# Binding a strand and its neighbouring helices on MutS

The surface covered by this binder consisted of a strand near the start of the target chain, the loops around it and an adjacent helical face rich in glutamate. The target came from the bacterial DNA mismatch repair protein MutS, and the binder was a 63-residue minibinder.

Target sequence: MSDKYEVQEYPINGMLDLHAFKPNEINSLIPEYITECINRNIVEIRIIHGKGKGVLRRGVHAILERDPRVISFEMAKDRSSWGATIVHLTPAL

Starting binder: MEKVEIRPISSGDYGENYEELLREALRIVERAARKGKLSKEPSLVIVNFDGKTFPFVFSRVRQ

The two are predicted to dock like this:
Amino acid sequence: MSDKYEVQEYPINGMLDLHAFKPNEINSLIPEYITECINRNIVEIRIIHGKGKGVLRRGVHAILERDPRVISFEMAKDRSSWGATIVHLTPAL
Amino acid sequence: MEKVEIRPISSGDYGENYEELLREALRIVERAARKGKLSKEPSLVIVNFDGKTFPFVFSRVRQ
């Protein structure tokens, strides 16, 4: 009705919530977020992709497998984040 | 005077209108920053505009 646009702000604090994104939008988003985290000496991040059909999760994991800055990643184990992946990053040089 | 840094996150080439829409999305972020509506901390700023998503990295630069 009123606005032709929306603005949303998310802190760069090691948590990346992807629920608002389509699978084809994350290919550049995730590597850039990793860059910003490493530049800020944040080397463990949590990517929230949801539990649903797994399309977003699989897309996230494919990107992480290709990124040389990723040491390892695993599904989050605590009950509050079962729709999330924990990512361990190599520090900046 | 405090300066802001607004960097678009590359999302590929979406045709001729993409750059025009990107510039307008950037102006939206700049206005929000001038009005004090954006954090002091580095952040990811998402502008949804014309059915498209424009992500930016936003930070305030110390002078």
């Amino acid at each position: 009705m009123s606005d032709k646009y929306e603005v949303q702000e998310y802190p760069i604090n090691g948590m990346l919530d992807l629920h608002a994104f389509k699978p084809n939008e994350i290919n550049s988003l995730i590597p850039e977020y990793i860059t910003e985290c490493i530049n800020r000496n944040i080397v463990e991040i949590r990517i929230i992709h949801g539990k649903g059909k797994g399309v977003l999760r699989r897309g996230v994991h494919a990107i992480l497998e290709r990124d040389p800055r990723v040491i390892s990643f695993e599904m989050a184990k605590d009950r509050s984040s079962w729709g999330a992946t924990i990512v361990h990053l190599t520090p900046a040089l | 005077m405090e300066k802001v840094e607004i960097r678009p996150i590359s999302s590929g080439d979406y045709g001729e209108n993409y750059e025009e829409l990107l510039r307008e999305a950037l102006r939206i972020v700049e206005r929000a920053a001038r009005k004090g509506k954006l954090s002091k901390e580095p952040s990811l700023v998402i502008v949804n505009f014309d059915g498209k998503t424009f992500p930016f990295v936003f930070s305030r630069v110390r002078q």

All structures and effects described here came from computer predictions assessed at the interface, and none was measured.

In the starting model, the binder's second strand paired with the target's strand, Asn48, Ile46 and Leu44 making backbone hydrogen bonds to target Glu6, Gln8 and Tyr10. Binder Arg7 and Ile9 met the helical face. Each candidate was compared with the incumbent, the best design so far, and its mutations were carried forward only if it displaced that design.

## The helical face and its surroundings

The first candidate combined G12S and S59K, and its predicted affinity improved on the incumbent's. Neither serine nor glycine made steady contact at binder position 12. On the third strand, however, Lys59 formed a salt bridge with target Glu36, which Ser59 had not reached. Charge pairing plausibly helped, although the mutations were not tested separately. Both were kept.

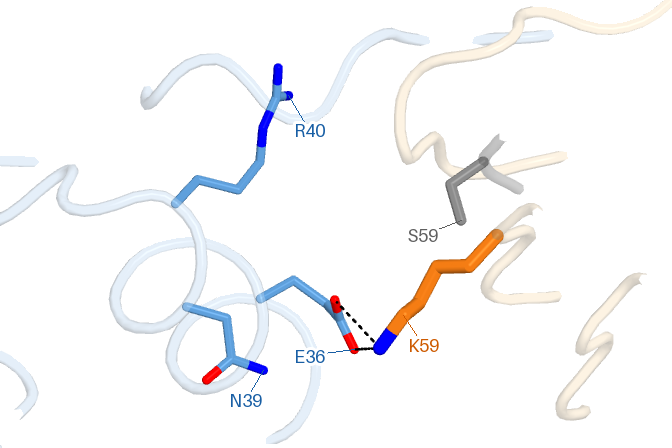
S59K beside target Glu36, Asn39 and Arg40, with the old side chain gray, the new one orange and target residues blue. Here and below, any dashes link polar atoms that lie close in one sampled model; the discussion ignores those that don't recur across predictions.

The I9L and I28A candidate was judged worse in predicted binding. In the binder's loop, Leu9 still touched target Leu29, added Glu32 and exchanged packing on Ser28 for a backbone hydrogen bond. Ala28, in the binder's helix, still met target Tyr5. Binder Leu44 lost target Ile12 and Tyr33, so looser hydrophobic packing may have been the cost.

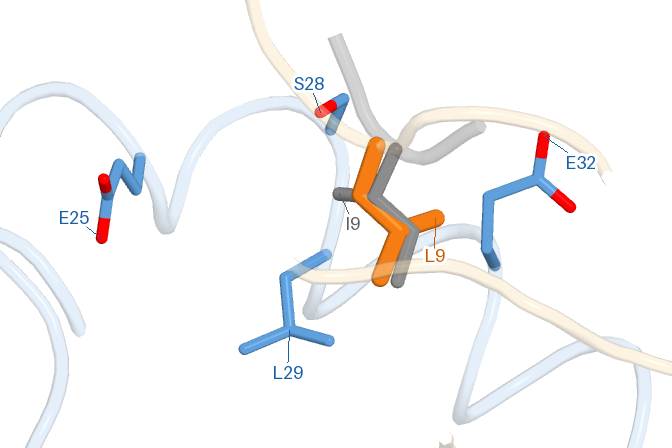
I9L with target Glu25, Ser28, Leu29 and Glu32.

The computed effect of I46V with P55N was positive. On the binder's second strand, the smaller Val46 preserved the backbone pairing and the packing on target Tyr10 and Phe21, giving up Ala20. On the third strand, Asn55 stayed against Phe21 and hydrogen-bonded to target Glu25, which proline had merely touched. An amide can donate to a carboxylate where proline cannot, a possible source of the gain. This candidate became the incumbent.

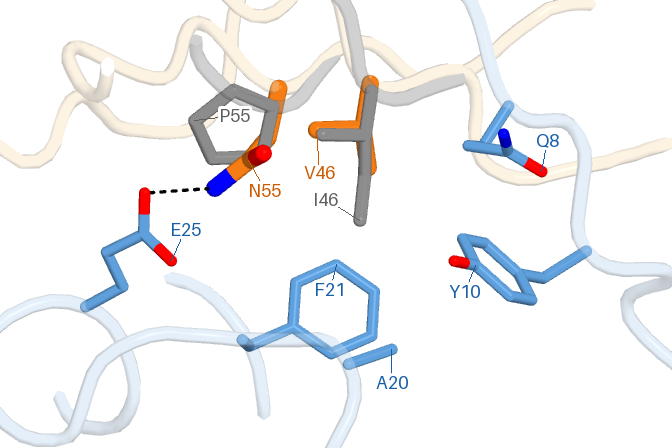
I46V and P55N with target Gln8, Tyr10, Ala20, Phe21 and Glu25.

R7Y with S39R brought a decline in predicted affinity. Arg7, on the binder's first strand, had formed salt bridges with target Glu32 and Glu36, whereas tyrosine offered only a hydrogen bond to Glu36. Binder Arg39 kept its loop's backbone bond to target Glu9 and added packing on Glu9 and Pro11. Removing positive charge from an acidic patch probably outweighed that addition.

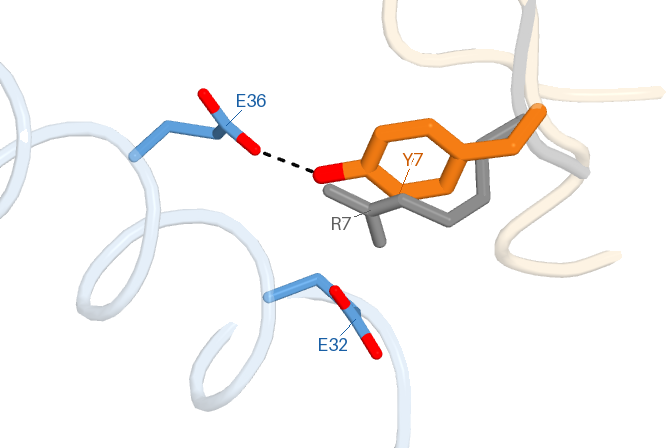
R7Y facing target Glu32 and Glu36.

When G51V and N55Q were scored against the incumbent, modelled binding was far worse. Binder Gly51 had made a backbone hydrogen bond from its loop to target Lys22, while valine made no steady contact. The longer Gln55 left target Phe21 and Glu25 to bond with the backbone of Ala20 and Lys22. Either change could have unsettled this region.

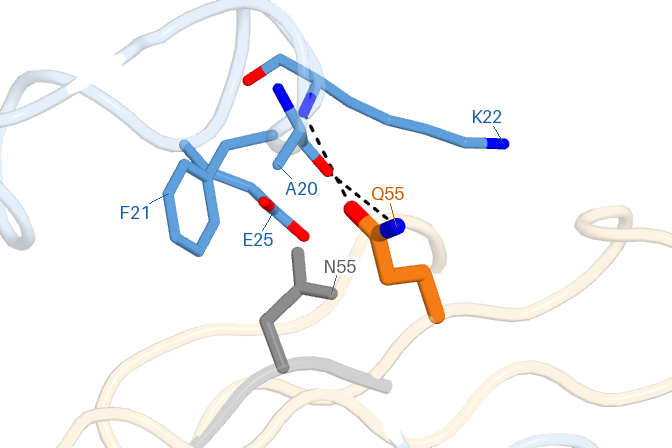
N55Q with target Ala20, Phe21, Lys22 and Glu25, the old binder laid onto the new pose.

## The paired strand and flanking loops

E41P with F49D had a strongly negative predicted effect, and the complex could not be modelled with confidence. In the incumbent, binder Glu41 had formed a salt bridge with target Arg40, and Phe49 had rested on target Tyr5. The mutations removed a charge partner at one end of the second strand and an aromatic ring at the other, but their shares of the loss were unknown.

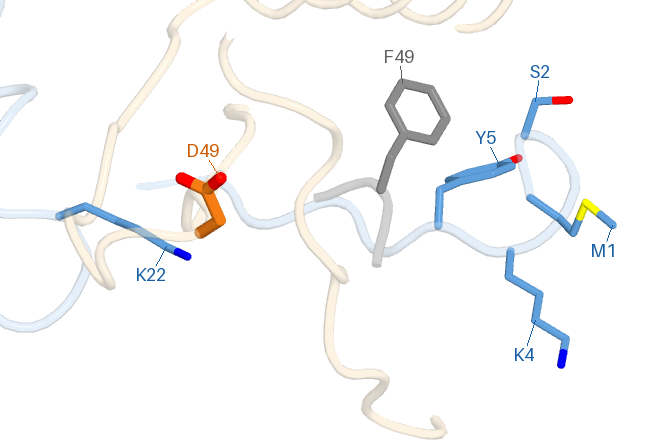
F49D laid onto the earlier design's pose, near target Met1, Ser2, Lys4, Tyr5 and Lys22.

S10R with S11A left predicted affinity about level with the incumbent's. Binder position 10 traded packing on target Glu25 for a backbone hydrogen bond to Ser28, and Ala11 lost serine's marginal contacts. The arginine found no salt bridge, suggesting that positive charge needed more than an acidic neighbourhood to be useful.

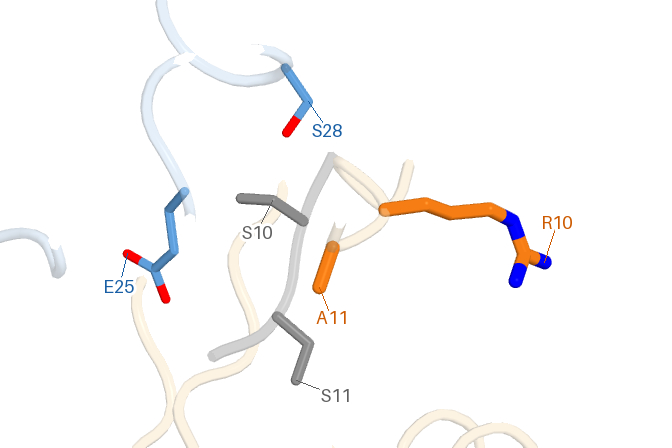
S10R and S11A near target Glu25 and Ser28.

The candidate carrying S43D and D50P was predicted to bind far worse. Ser43, on the binder's second strand, had hydrogen-bonded to target Glu9. Aspartate turned instead to target Pro11, Ile12 and Arg40, perhaps repelled by the glutamate. Binder Pro50 packed on target Lys4 and Tyr5, but Arg7 lost its bridge to target Glu36. The new contacts may have reflected a less favorable seating.

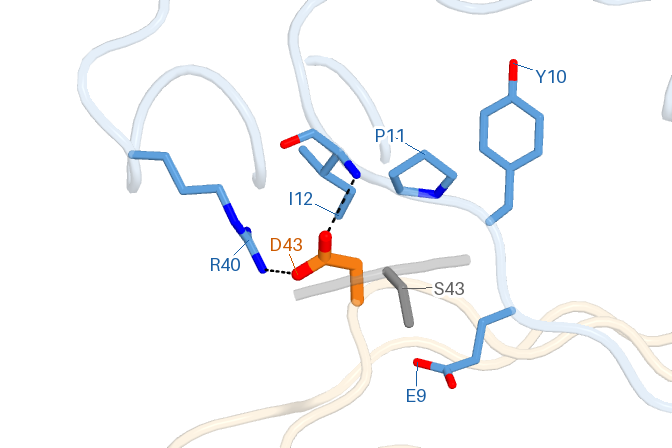
S43D with target Glu9, Tyr10, Pro11, Ile12 and Arg40.

The computed effect of S43K with L44Y was also strongly negative, with no reliable bound arrangement. Binder Leu44 had nestled among target Ile12, Phe21, Leu29 and Tyr33, where a larger, hydroxyl-bearing ring may not have fitted. Lysine simultaneously replaced the serine that had bonded to target Glu9, so the tyrosine could not be blamed alone.

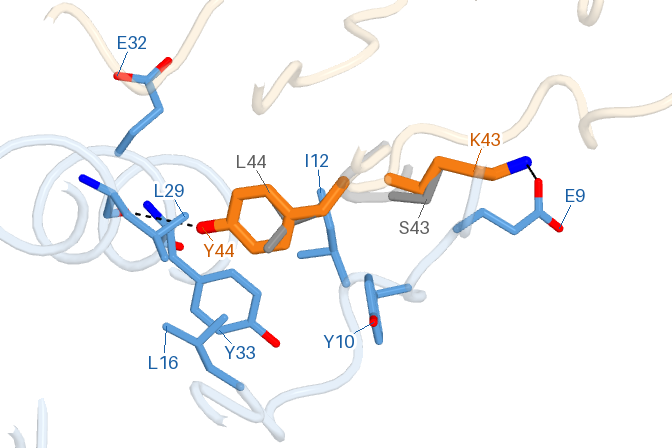
L44Y and S43K with target Glu9, Tyr10, Ile12, Leu16, Leu29, Glu32 and Tyr33.

## The binder's helix and the region around target Phe21

E24Y with I28Y produced no clear departure in predicted affinity. Both lay in the binder's helix. Tyr28 packed on target Tyr5 as isoleucine had, while Tyr24 made no steady contact where glutamate had grazed target Ser2. This edge seemed to accommodate larger rings without rewarding them.

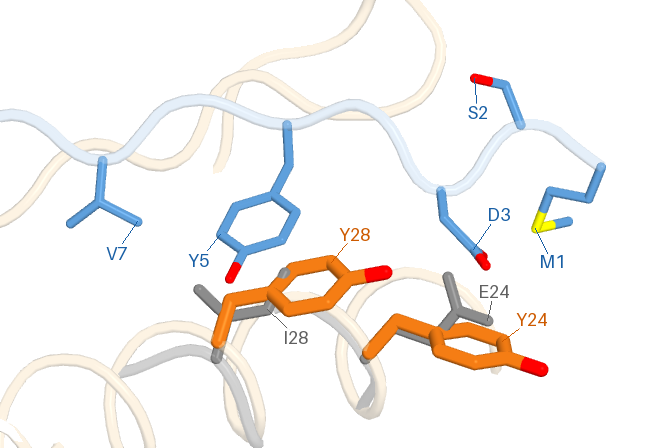
I28Y and E24Y near target Met1, Ser2, Asp3, Tyr5 and Val7.

The S10R and G51F candidate was judged far worse in modelled binding. Binder Arg10 only brushed target Ser28, and Phe51 lost glycine's backbone bond to target Lys22 without finding another partner. Because S10R had been tolerated earlier, suspicion fell on G51F. Glycine may have allowed a loop conformation that other residues could not easily adopt.

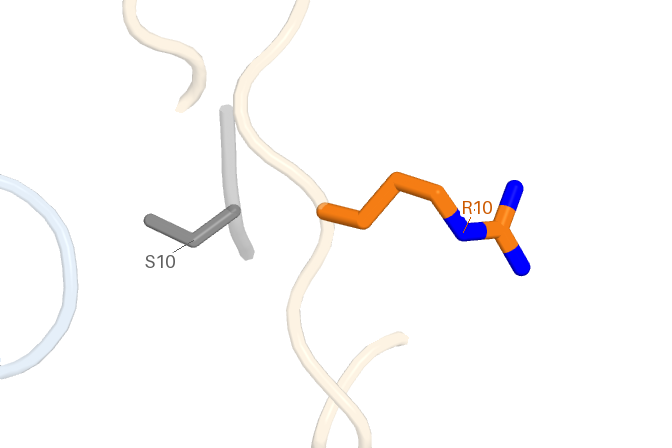
S10R, with the old binder laid onto the new pose and no target residue close enough to be drawn.

The predicted effect of I28Y with N55M was negative. Binder Tyr28 again packed on target Tyr5. Met55 touched target Phe21 and Glu25 but could not reproduce asparagine's hydrogen bond, and binder Leu44 lost Phe21. Given the earlier tolerance of I28Y, methionine was the likelier cause.

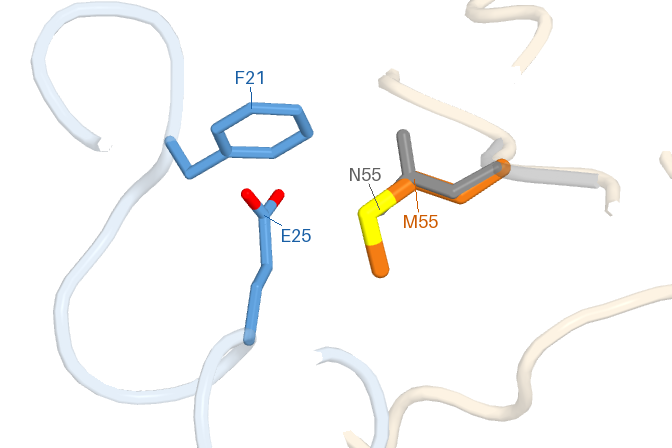
N55M against target Phe21 and Glu25.

With S11D and G51A, computed affinity declined. Binder Asp11 packed on target Asn27 and Ser28 and hydrogen-bonded to the latter, where serine had hardly engaged the target. Yet Ala51 lost the bond to target Lys22, and binder Arg7 lost its bridge to Glu36. Even a methyl group at position 51 may have been unwelcome, though the added negative charge could also have contributed.

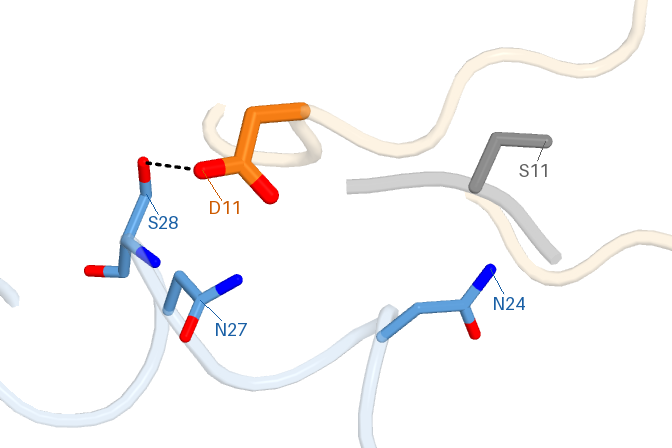
S11D with target Asn24, Asn27 and Ser28, the old binder laid onto the new pose.

## Along the binder's sheet and adjoining loops

P42L with V47T was predicted to bind far worse and yielded no trustworthy model of the complex. Binder Pro42 had made a backbone bond to target Ile12 and packed on Ile12 and Arg40, whereas Val47 had only skimmed target Glu6 and Val7. Proline's rigidity may have positioned the entry to the paired strand, though an effect of threonine could not be excluded.

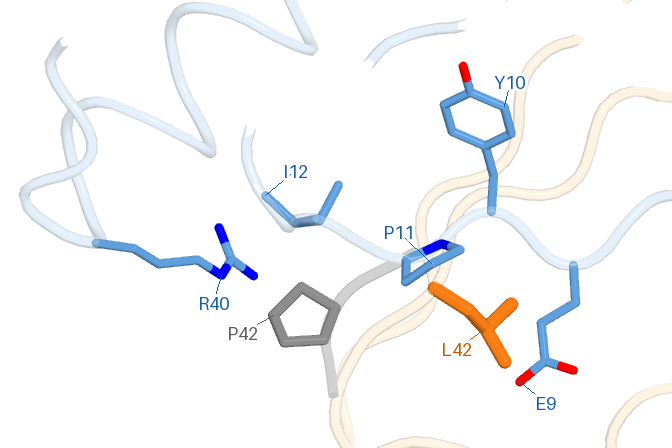
P42L with target Glu9, Tyr10, Pro11, Ile12 and Arg40.

P42W with L44V had a large negative effect on computed binding. Binder Val44 kept its backbone bond to target Tyr10 but lost leucine's hydrophobic packing. Trp42 reached target Ile12, Leu29, Tyr33 and Glu36, while losing proline's backbone bond. Covering part of the same patch from another position apparently did not compensate.

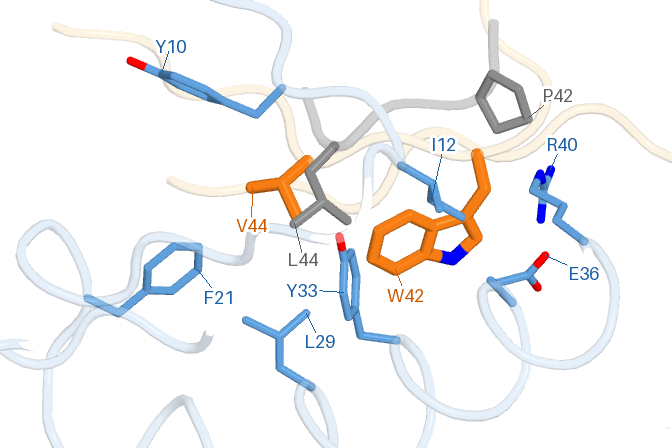
L44V and P42W with target Tyr10, Ile12, Phe21, Leu29, Tyr33, Glu36 and Arg40.

F49V with N55K brought a steep decline in predicted affinity. Binder Val49 still touched target Tyr5, and Lys55 retained Phe21 while forming a salt bridge with target Glu25. These contacts did not readily explain the result. The smaller surface at position 49 or the longer side chain at 55 may have mattered.

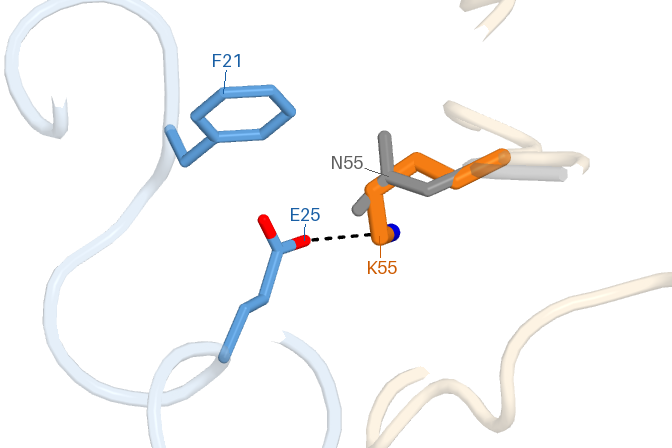
N55K with target Phe21 and Glu25.

The V4L and S10N candidate was judged better in predicted binding and became the incumbent. Position 4, on the binder's first strand, made no steady target contact before or after. Asn10 exchanged packing on target Glu25 for a backbone bond to Ser28, but Arg10 had once done likewise without benefit. The contacts therefore left the gain unexplained.

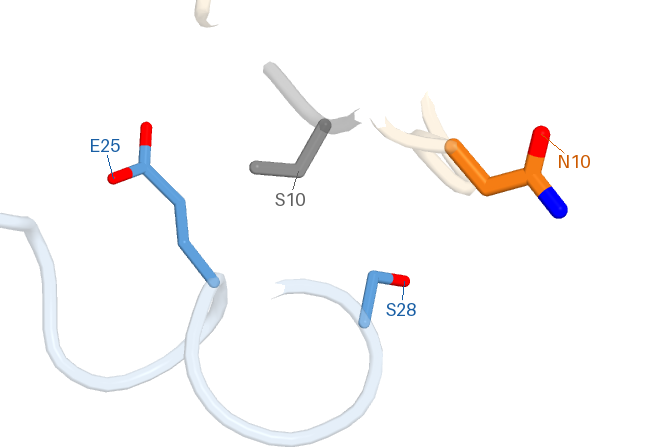
S10N near target Glu25 and Ser28.

The modelled effect of S11A with N48F was strongly negative. Binder position 11 remained out of steady contact. Phe48 kept the backbone bond to target Glu6 and added packing there, but binder Arg7 lost its bridges to target Glu32 and Glu36. As S11A had been tolerated in an earlier design, the bulky ring may have shifted the binder.

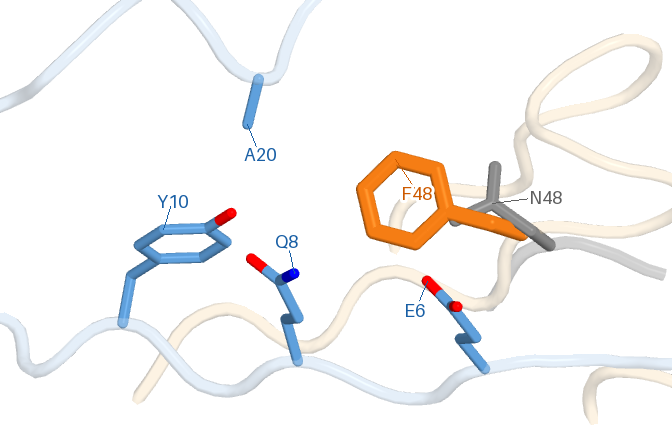
N48F with target Glu6, Gln8, Tyr10 and Ala20.

T53S with V57I gave no clear change in predicted affinity, and the incumbent stayed. On the binder's third strand, Ser53 hydrogen-bonded to target Glu25, which threonine had scarcely touched, and Ile57 packed on target Glu36 as valine had. Binder Leu44 lost target Ile12, possibly offsetting the new bond.

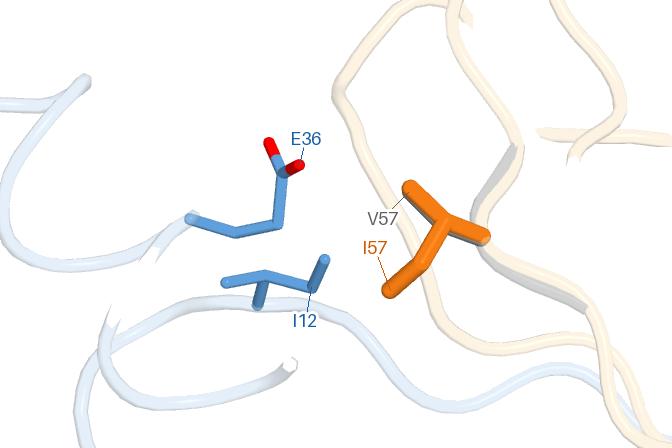
V57I with target Ile12 and Glu36.

## What the predictions favor on this surface

The best design carried V4L, S10N, G12S, I46V, P55N and S59K. It was predicted to bind far better than the starting binder, with a confidently modelled interface.

Final binder: MEKLEIRPINSSDYGENYEELLREALRIVERAARKGKLSKEPSLVVVNFDGKTFNFVFKRVRQ

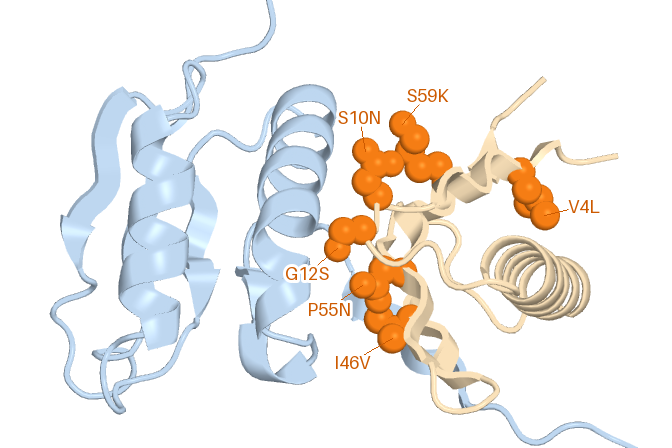
The final complex, with the target pale blue, the binder pale orange and side chains that differ from the start shown as orange spheres.

The predictions favored backbone pairing from binder positions 42, 44, 46 and 48 to target Ile12, Tyr10, Gln8 and Glu6. Around this pairing they favored proline at binder position 42, leucine at 44 for the hydrophobic patch, a compact aliphatic residue at 46 and phenylalanine at 49 against target Tyr5. Binder Arg7 and Lys59 supplied positive charge for target Glu32 and Glu36, with Ile9 packed on the same helical face. Short polar side chains suited binder positions 43 and 55, where serine and asparagine bonded to target Glu9 and Glu25.

Since mutations came in pairs, the cautions remained inferences. The predictions argued against replacing binder Gly51 or Pro42, resizing Leu44, removing the charge at position 7, lengthening Asn55, or placing an acid at 43 or a bulky ring at 48. New local contacts seldom improved predicted binding when the established ones were disturbed.